Biochemist: The target is an acetyltransferase (GNAT) family protein from Eubacteriales: MIEEVIEVAKIQKCKRVWLITTNANVRAIRFYQKRGFNMKALYINAVNESRKIKPEIPILGYDNIPILHEIEFEKMI

The starting nanobody, numbered sequentially along its chain, is: QVQLQESGGGLVQAGGSLRLSCAASERISNLYLMGWFRQGPGKEREFAAAIRWTGGRTYYADSVKGRFTISRDNDKNTVYLQMNSLKPDDTAVYYCAARGAPFFVIIAVEGDYDYWGQGTQVTVSS

The predicted pose of the binder on its target:
Amino acid sequence: MIEEVIEVAKIQKCKRVWLITTNANVRAIRFYQKRGFNMKALYINAVNESRKIKPEIPILGYDNIPILHEIEFEKMI
Amino acid sequence: QVQLQESGGGLVQAGGSLRLSCAASERISNLYLMGWFRQGPGKEREFAAAIRWTGGRTYYADSVKGRFTISRDNDKNTVYLQMNSLKPDDTAVYYCAARGAPFFVIIAVEGDYDYWGQGTQVTVSS
Repeated sequence: MIEEVIEVAKIQKCKRVWLITTNANVRAIRFYQKRGFNMKALYINAVNESRKIKPEIPILGYDNIPILHEIEFEKMI
Repeated sequence: QVQLQESGGGLVQAGGSLRLSCAASERISNLYLMGWFRQGPGKEREFAAAIRWTGGRTYYADSVKGRFTISRDNDKNTVYLQMNSLKPDDTAVYYCAARGAPFFVIIAVEGDYDYWGQGTQVTVSS
């Protein structure tokens, strides 16, 4: 659970956490924003660069949404 | 499966510099994220810095930002941590860590890293 992970980060004296997901994971995008994560950056086509190195990365995600971009979230804790 | 080997640790006076290296046993193009954690005497292991393999995005703990720089050399399968303006509080065992799977990673949390080195001691004297 994300709450448990945040508690571990606090014990480790982290002041902030960063989380990476993709444009295709719409459930995660909704979920993290509801929990106080802020969208910090969007890396256009970053998944396509990763596929040059890891070609096994799927083209399509849930609901056949193309997996193309990375979205970085940040939460101050 | 993936083995990480740190080097470059040692004793240095406050204000000095060290460069740590972490060599990977396999192509680091199979690794999404590499980073450094540290554990001071009597403390929990804490995040210091990380670098994403694609795109080169870097992340730093607030305590080291501006003083430490993480970088990589894809051809040598190696990640570096340049540590400047060292303080006695930087004394710790420094661990290299890596994650193979892309996405769904909380970058500052050790539980999201799959592979760990043995650690290298850094001691900063007053």

Structural biologist: All structures here are computed, and each change in binding reflects how a prediction model scores the interface, not a measurement.

Biochemist: What does Y32L + I107L do? Binder Y32 in CDR1 hydrogen-bonds to target E70, while I107 in CDR3 pairs backbones with target W18 and packs against W18 and I20.

Structural biologist: It is predicted to bind worse, with no reliable pose. Losing the hydroxyl or the β-branched side chain suited to strand pairing could be responsible.

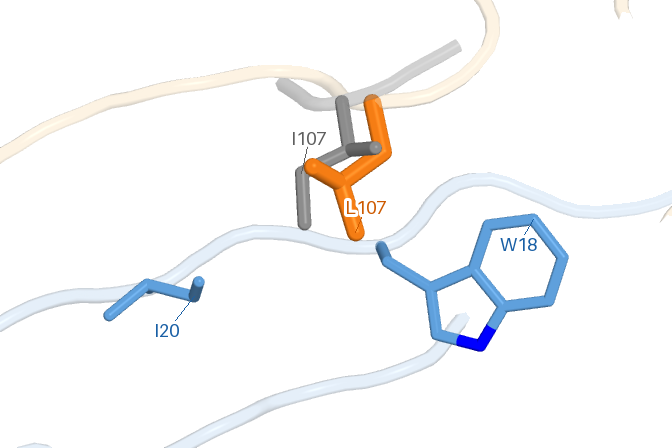
I107L beside target W18 and I20, with the old side chain gray, the new one orange and target residues blue. These views use one predicted model apiece and draw its polar contacts as dashes; the text goes by what most predictions agree on, which may be fewer bonds.

Biochemist: And F104Y + I106V in CDR3? F104 pairs backbones with target I20 and touches N25; I106 lies against target I2, V5, V17 and L19.

Structural biologist: The score is about level. Y104 keeps the pairing, touches target T21 and hydrogen-bonds to N25, while the shorter V106 retains only V5 and V17. Gains and losses may cancel.

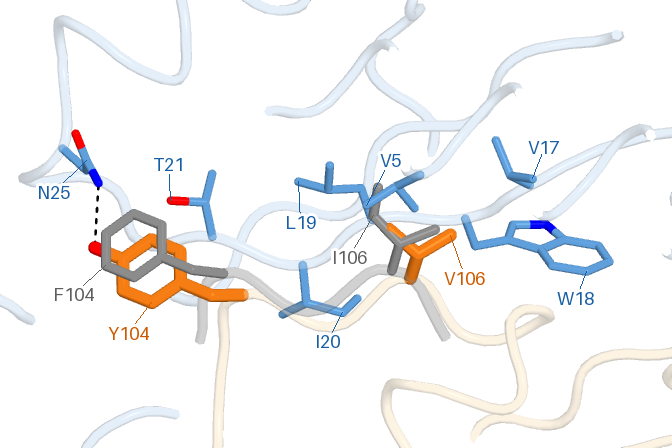
F104Y + I106V near target V5, V17, I20, T21 and N25.

Biochemist: What about F104H, replacing that same ring beside target I20 and N25?

Structural biologist: Predicted binding hardly moves. Histidine keeps the backbone bond to I20 but leaves N25, suggesting that contact matters little. The starting design remains the current lead.

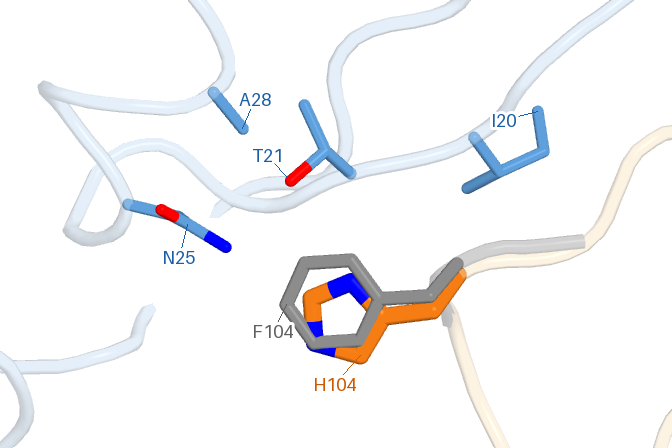
F104H near target I20, T21 and N25.

Biochemist: In CDR3, A108 rests against target W18. How does A108N fare?

Structural biologist: It is superior by the score and becomes the current lead. Asparagine still touches W18 and adds hydrogen bonds to the target backbone at R16 and W18. Its amide probably secures the loop along the strand, although binder I106 loses target I2 and V17.

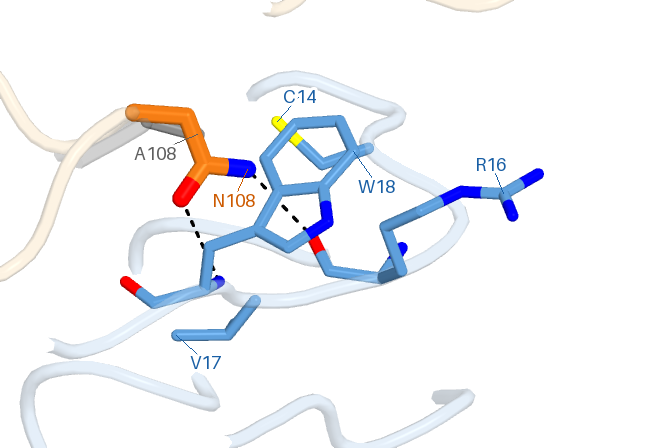
A108N beside target R16, V17 and W18.

Biochemist: Take Y59P + N108I. N108 makes those backbone bonds; Y59 in CDR2 lies against target W18 and E72 and hydrogen-bonds to E72.

Structural biologist: There is no clear change, so the current lead stays. P59 keeps only W18, and I108 trades hydrogen bonds for packing against target V17 and W18. That packing, with binder R52 now reaching target I20, may compensate.

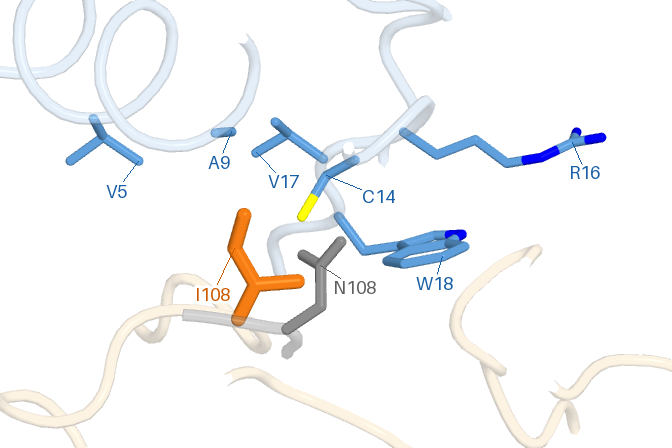
N108I beside target R16, V17 and W18.

Biochemist: What happens with F104G + V109P? F104 pairs with target I20, and V109 in CDR3 touches helical target residue V5.

Structural biologist: Predicted binding is far worse, and no dependable pose emerges. Glycine removes the ring and adds flexibility, while proline constrains the backbone and lacks an amide hydrogen. Either could upset the loop's strand pairing.

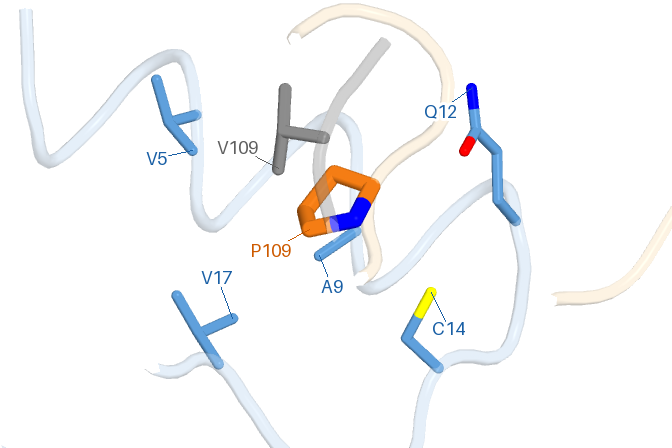
V109P near target V5, Q12 and V17.

Biochemist: P102 in CDR3 contacts target S50, K54 and I57. Does P102V matter?

Structural biologist: By the score it is a tie, and the edit is not kept. Valine holds K54 and I57 without S50, so the proline ring seems dispensable.

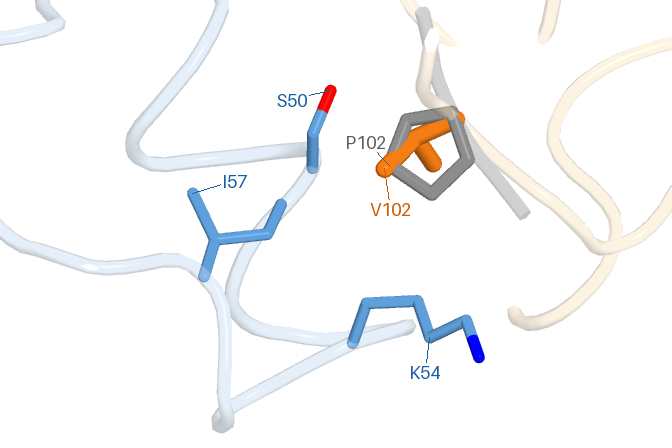
P102V beside target S50, K54 and I57.

Biochemist: Its neighbour A101 only grazes target K54. What about A101P?

Structural biologist: This design is inferior by the score. P101 settles against K54, but binder P102 loses target I57. Consecutive prolines may make the turn too stiff.

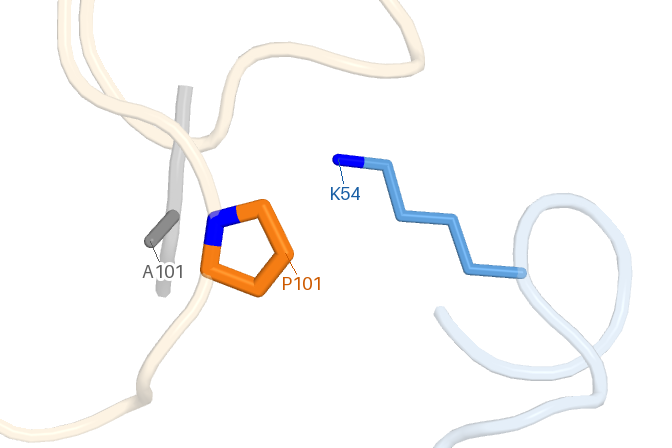
A101P beside target K54.

Biochemist: How about T54N + F103L? T54 in CDR2 touches target E49, and F103 in CDR3 sits against target T22, V47 and I57.

Structural biologist: The pair is predicted to bind better and joins the current lead. N54 just brushes E49 and L103 keeps only I57, while binder R52 gains target I20 and W53 gains E49. A smaller residue at 103 may let CDR2 settle, but neither edit can take sole credit.

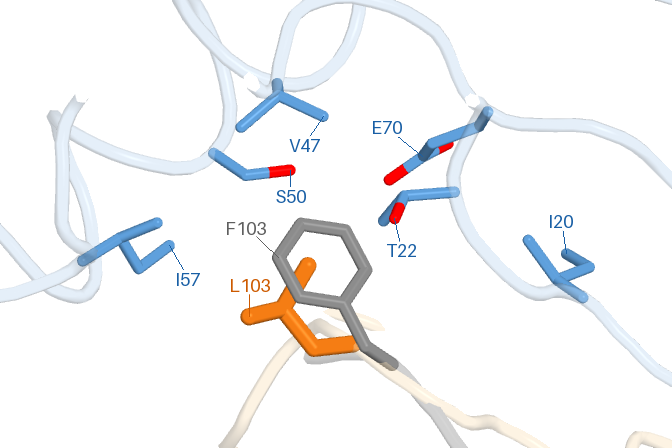
F103L near target T22, V47 and I57.

Biochemist: And N30A + F104L? N30 in CDR1 skims target I53; F104 pairs with target I20 and now touches the target's Y32.

Structural biologist: Predicted binding is worse. A30 still skims I53, and L104 keeps the target's Y32 but loses the backbone bond. The change at 104 is the likelier cause, though it is not isolated.

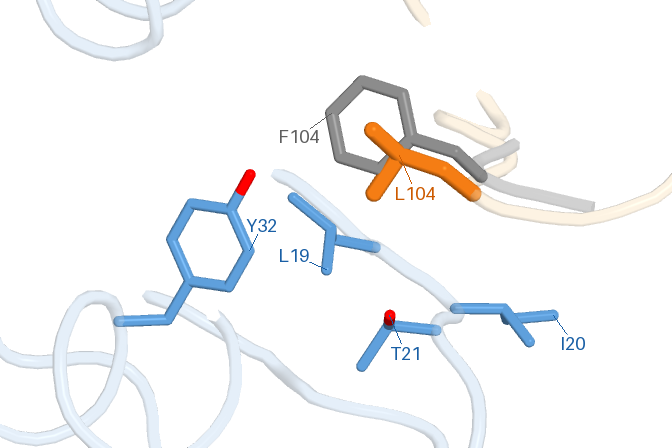
F104L near target L19, I20, T21 and Y32.

Biochemist: D112 in CDR3 has no persistent target contact. What does D112S do?

Structural biologist: It comes out superior by the score and is carried forward. Serine makes no steady contact either. Elsewhere, binder R45 gains a backbone hydrogen bond with target Q12 as E110 loses its bond there, and V105 packs against target I20. Removing the charge may shift the loop, but the contacts offer no clear explanation.

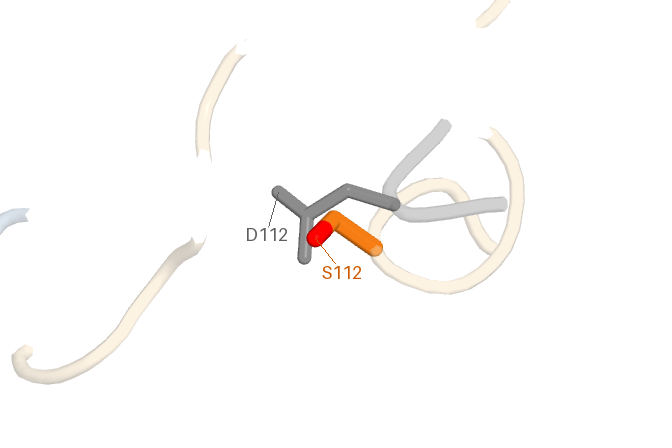
D112S, with no target residue close enough to draw.

Biochemist: What about A101P + P102V together? A101 now has no steady contact, and P102 touches target K54 and I57.

Structural biologist: This design is predicted to bind better, making it the current lead. P101 lies against target S50, I53 and K54, V102 only grazes E70, and binder L103 gains target I67. Neither edit helped alone on an earlier lead. Moving the proline, rather than doubling it, plausibly fits the turn to the target helix, though the intervening edits could contribute.

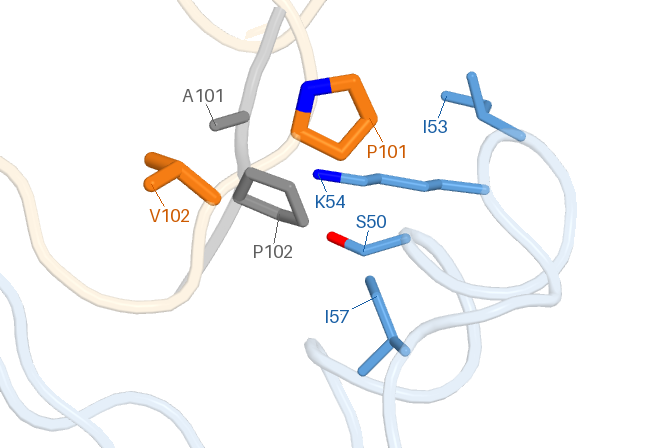
A101P + P102V beside target S50, I53, K54 and I57.

Biochemist: F104 now nestles against target L19, T21 and Y32. How does F104W do?

Structural biologist: It is far inferior by the score. Tryptophan hydrogen-bonds to the target's Y32, keeps L19 and reaches M1, but leaves T21. The larger ring may sit poorly here despite its new bond.

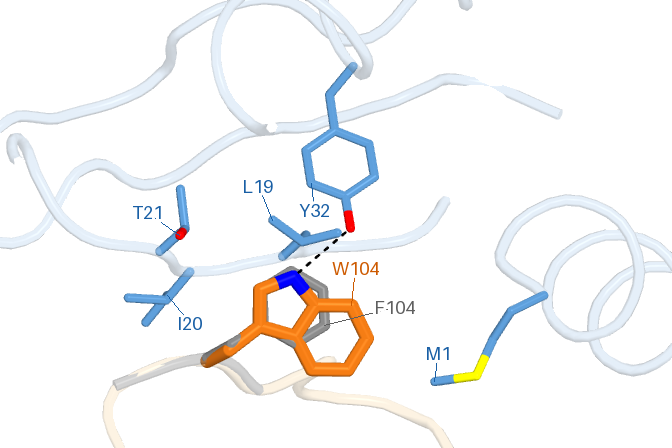
F104W near target M1, L19, T21 and Y32.

Biochemist: Consider N54R + L103Q. N54 touches target E49, and L103 contacts target T22, V47, I57 and I67.

Structural biologist: Predicted binding is much worse. R54 touches E49 without forming a salt bridge, and Q103 keeps only T22 and I57. A polar amide probably suits this mostly hydrophobic patch poorly, though arginine may share the blame.

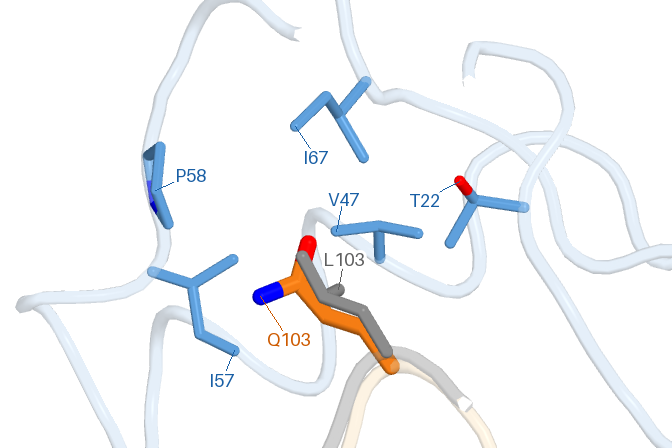
L103Q near target T22, V47, I57 and I67.

Biochemist: And L103F alone, restoring the original residue at that patch?

Structural biologist: That is far inferior by the score. Phenylalanine exchanges target V47 for P58, while binder P101 loses target I53 and F104 loses T21. The bulkier ring seems to displace its neighbours, so leucine is favored in this version of the loop.

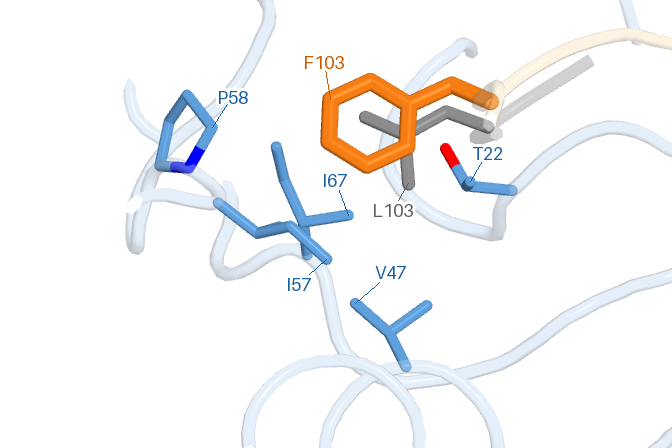
L103F near target T22, V47, I57, P58 and I67.

Biochemist: What comes of F104H + I106K? F104 touches target L19, T21 and Y32, and I106 touches target V5.

Structural biologist: The design is predicted to bind far worse. H104 hydrogen-bonds to target T21 and Y32, but K106 leaves V5 and merely brushes nearby residues, including acidic E4 and E7. Histidine was tolerated earlier, so I suspect the charge at a hydrophobic position, although the loop has since changed.

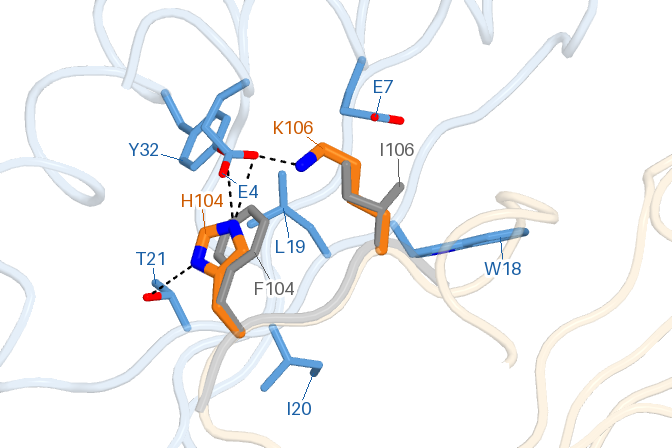
F104H + I106K near target E4, E7, L19, T21 and Y32.

Biochemist: And P101D + L103Y? P101 rests on target S50, I53 and K54, and L103 on target T22, V47, I57 and I67.

Structural biologist: It is inferior by the score, by a wide margin. D101 scarcely reaches K54, and Y103 has no stable contact. Losing the packing at both positions likely explains the drop.

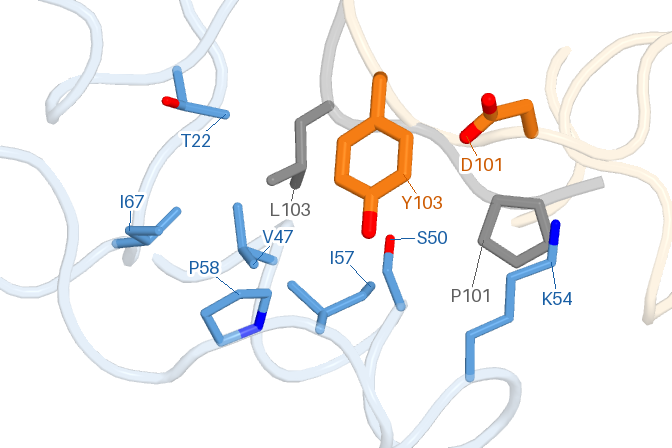
P101D + L103Y near target T22, V47, S50, K54 and I57.

Biochemist: Which design is best overall?

Structural biologist: The one with T54N + A101P + P102V + F103L + A108N + D112S. It has a confidently modelled interface and is predicted to bind far better than the start: QVQLQESGGGLVQAGGSLRLSCAASERISNLYLMGWFRQGPGKEREFAAAIRWNGGRTYYADSVKGRFTISRDNDKNTVYLQMNSLKPDDTAVYYCAARGPVLFVIINVEGSYDYWGQGTQVTVSS

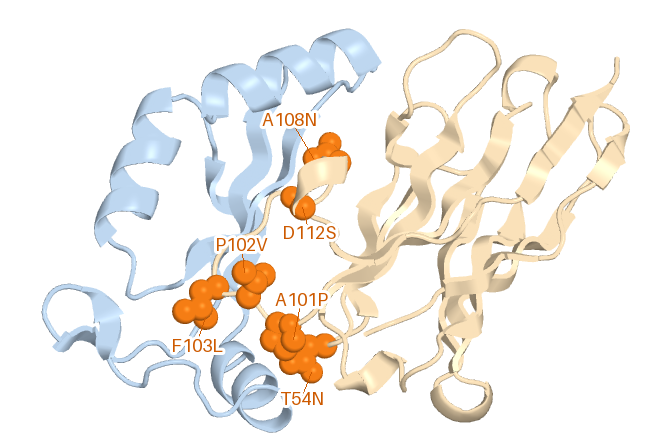
The final complex, with the target pale blue, the binder pale orange and side chains that differ from the start as orange spheres.

Biochemist: So what does this target want from a binder?

Structural biologist: The predictions favor a CDR3 that runs along the target's strand, with binder V105 and I107 pairing with the backbones of target I20 and W18. Asparagine at 108 adds hydrogen bonds there, though isoleucine was tolerated alongside Y59P. Hydrophobic I106 and V109 cover target V5.

In the turn, they favor proline at 101 followed by valine, leucine at 103 against the patch around target I57, and a single aromatic ring at 104. Serine is preferred over aspartate at 112, for unclear reasons. Around the loop, binder Y32 and R52 engage target E70, R57 and Y59 engage E72, and D62 pairs with R16, although none of these is tested alone.

The predictions argue against consecutive prolines at 101 and 102, phenylalanine at 103 and tryptophan at 104. On evidence from paired edits only, they also discourage glutamine or tyrosine at 103, lysine at 106, and glycine at 104 together with proline at 109.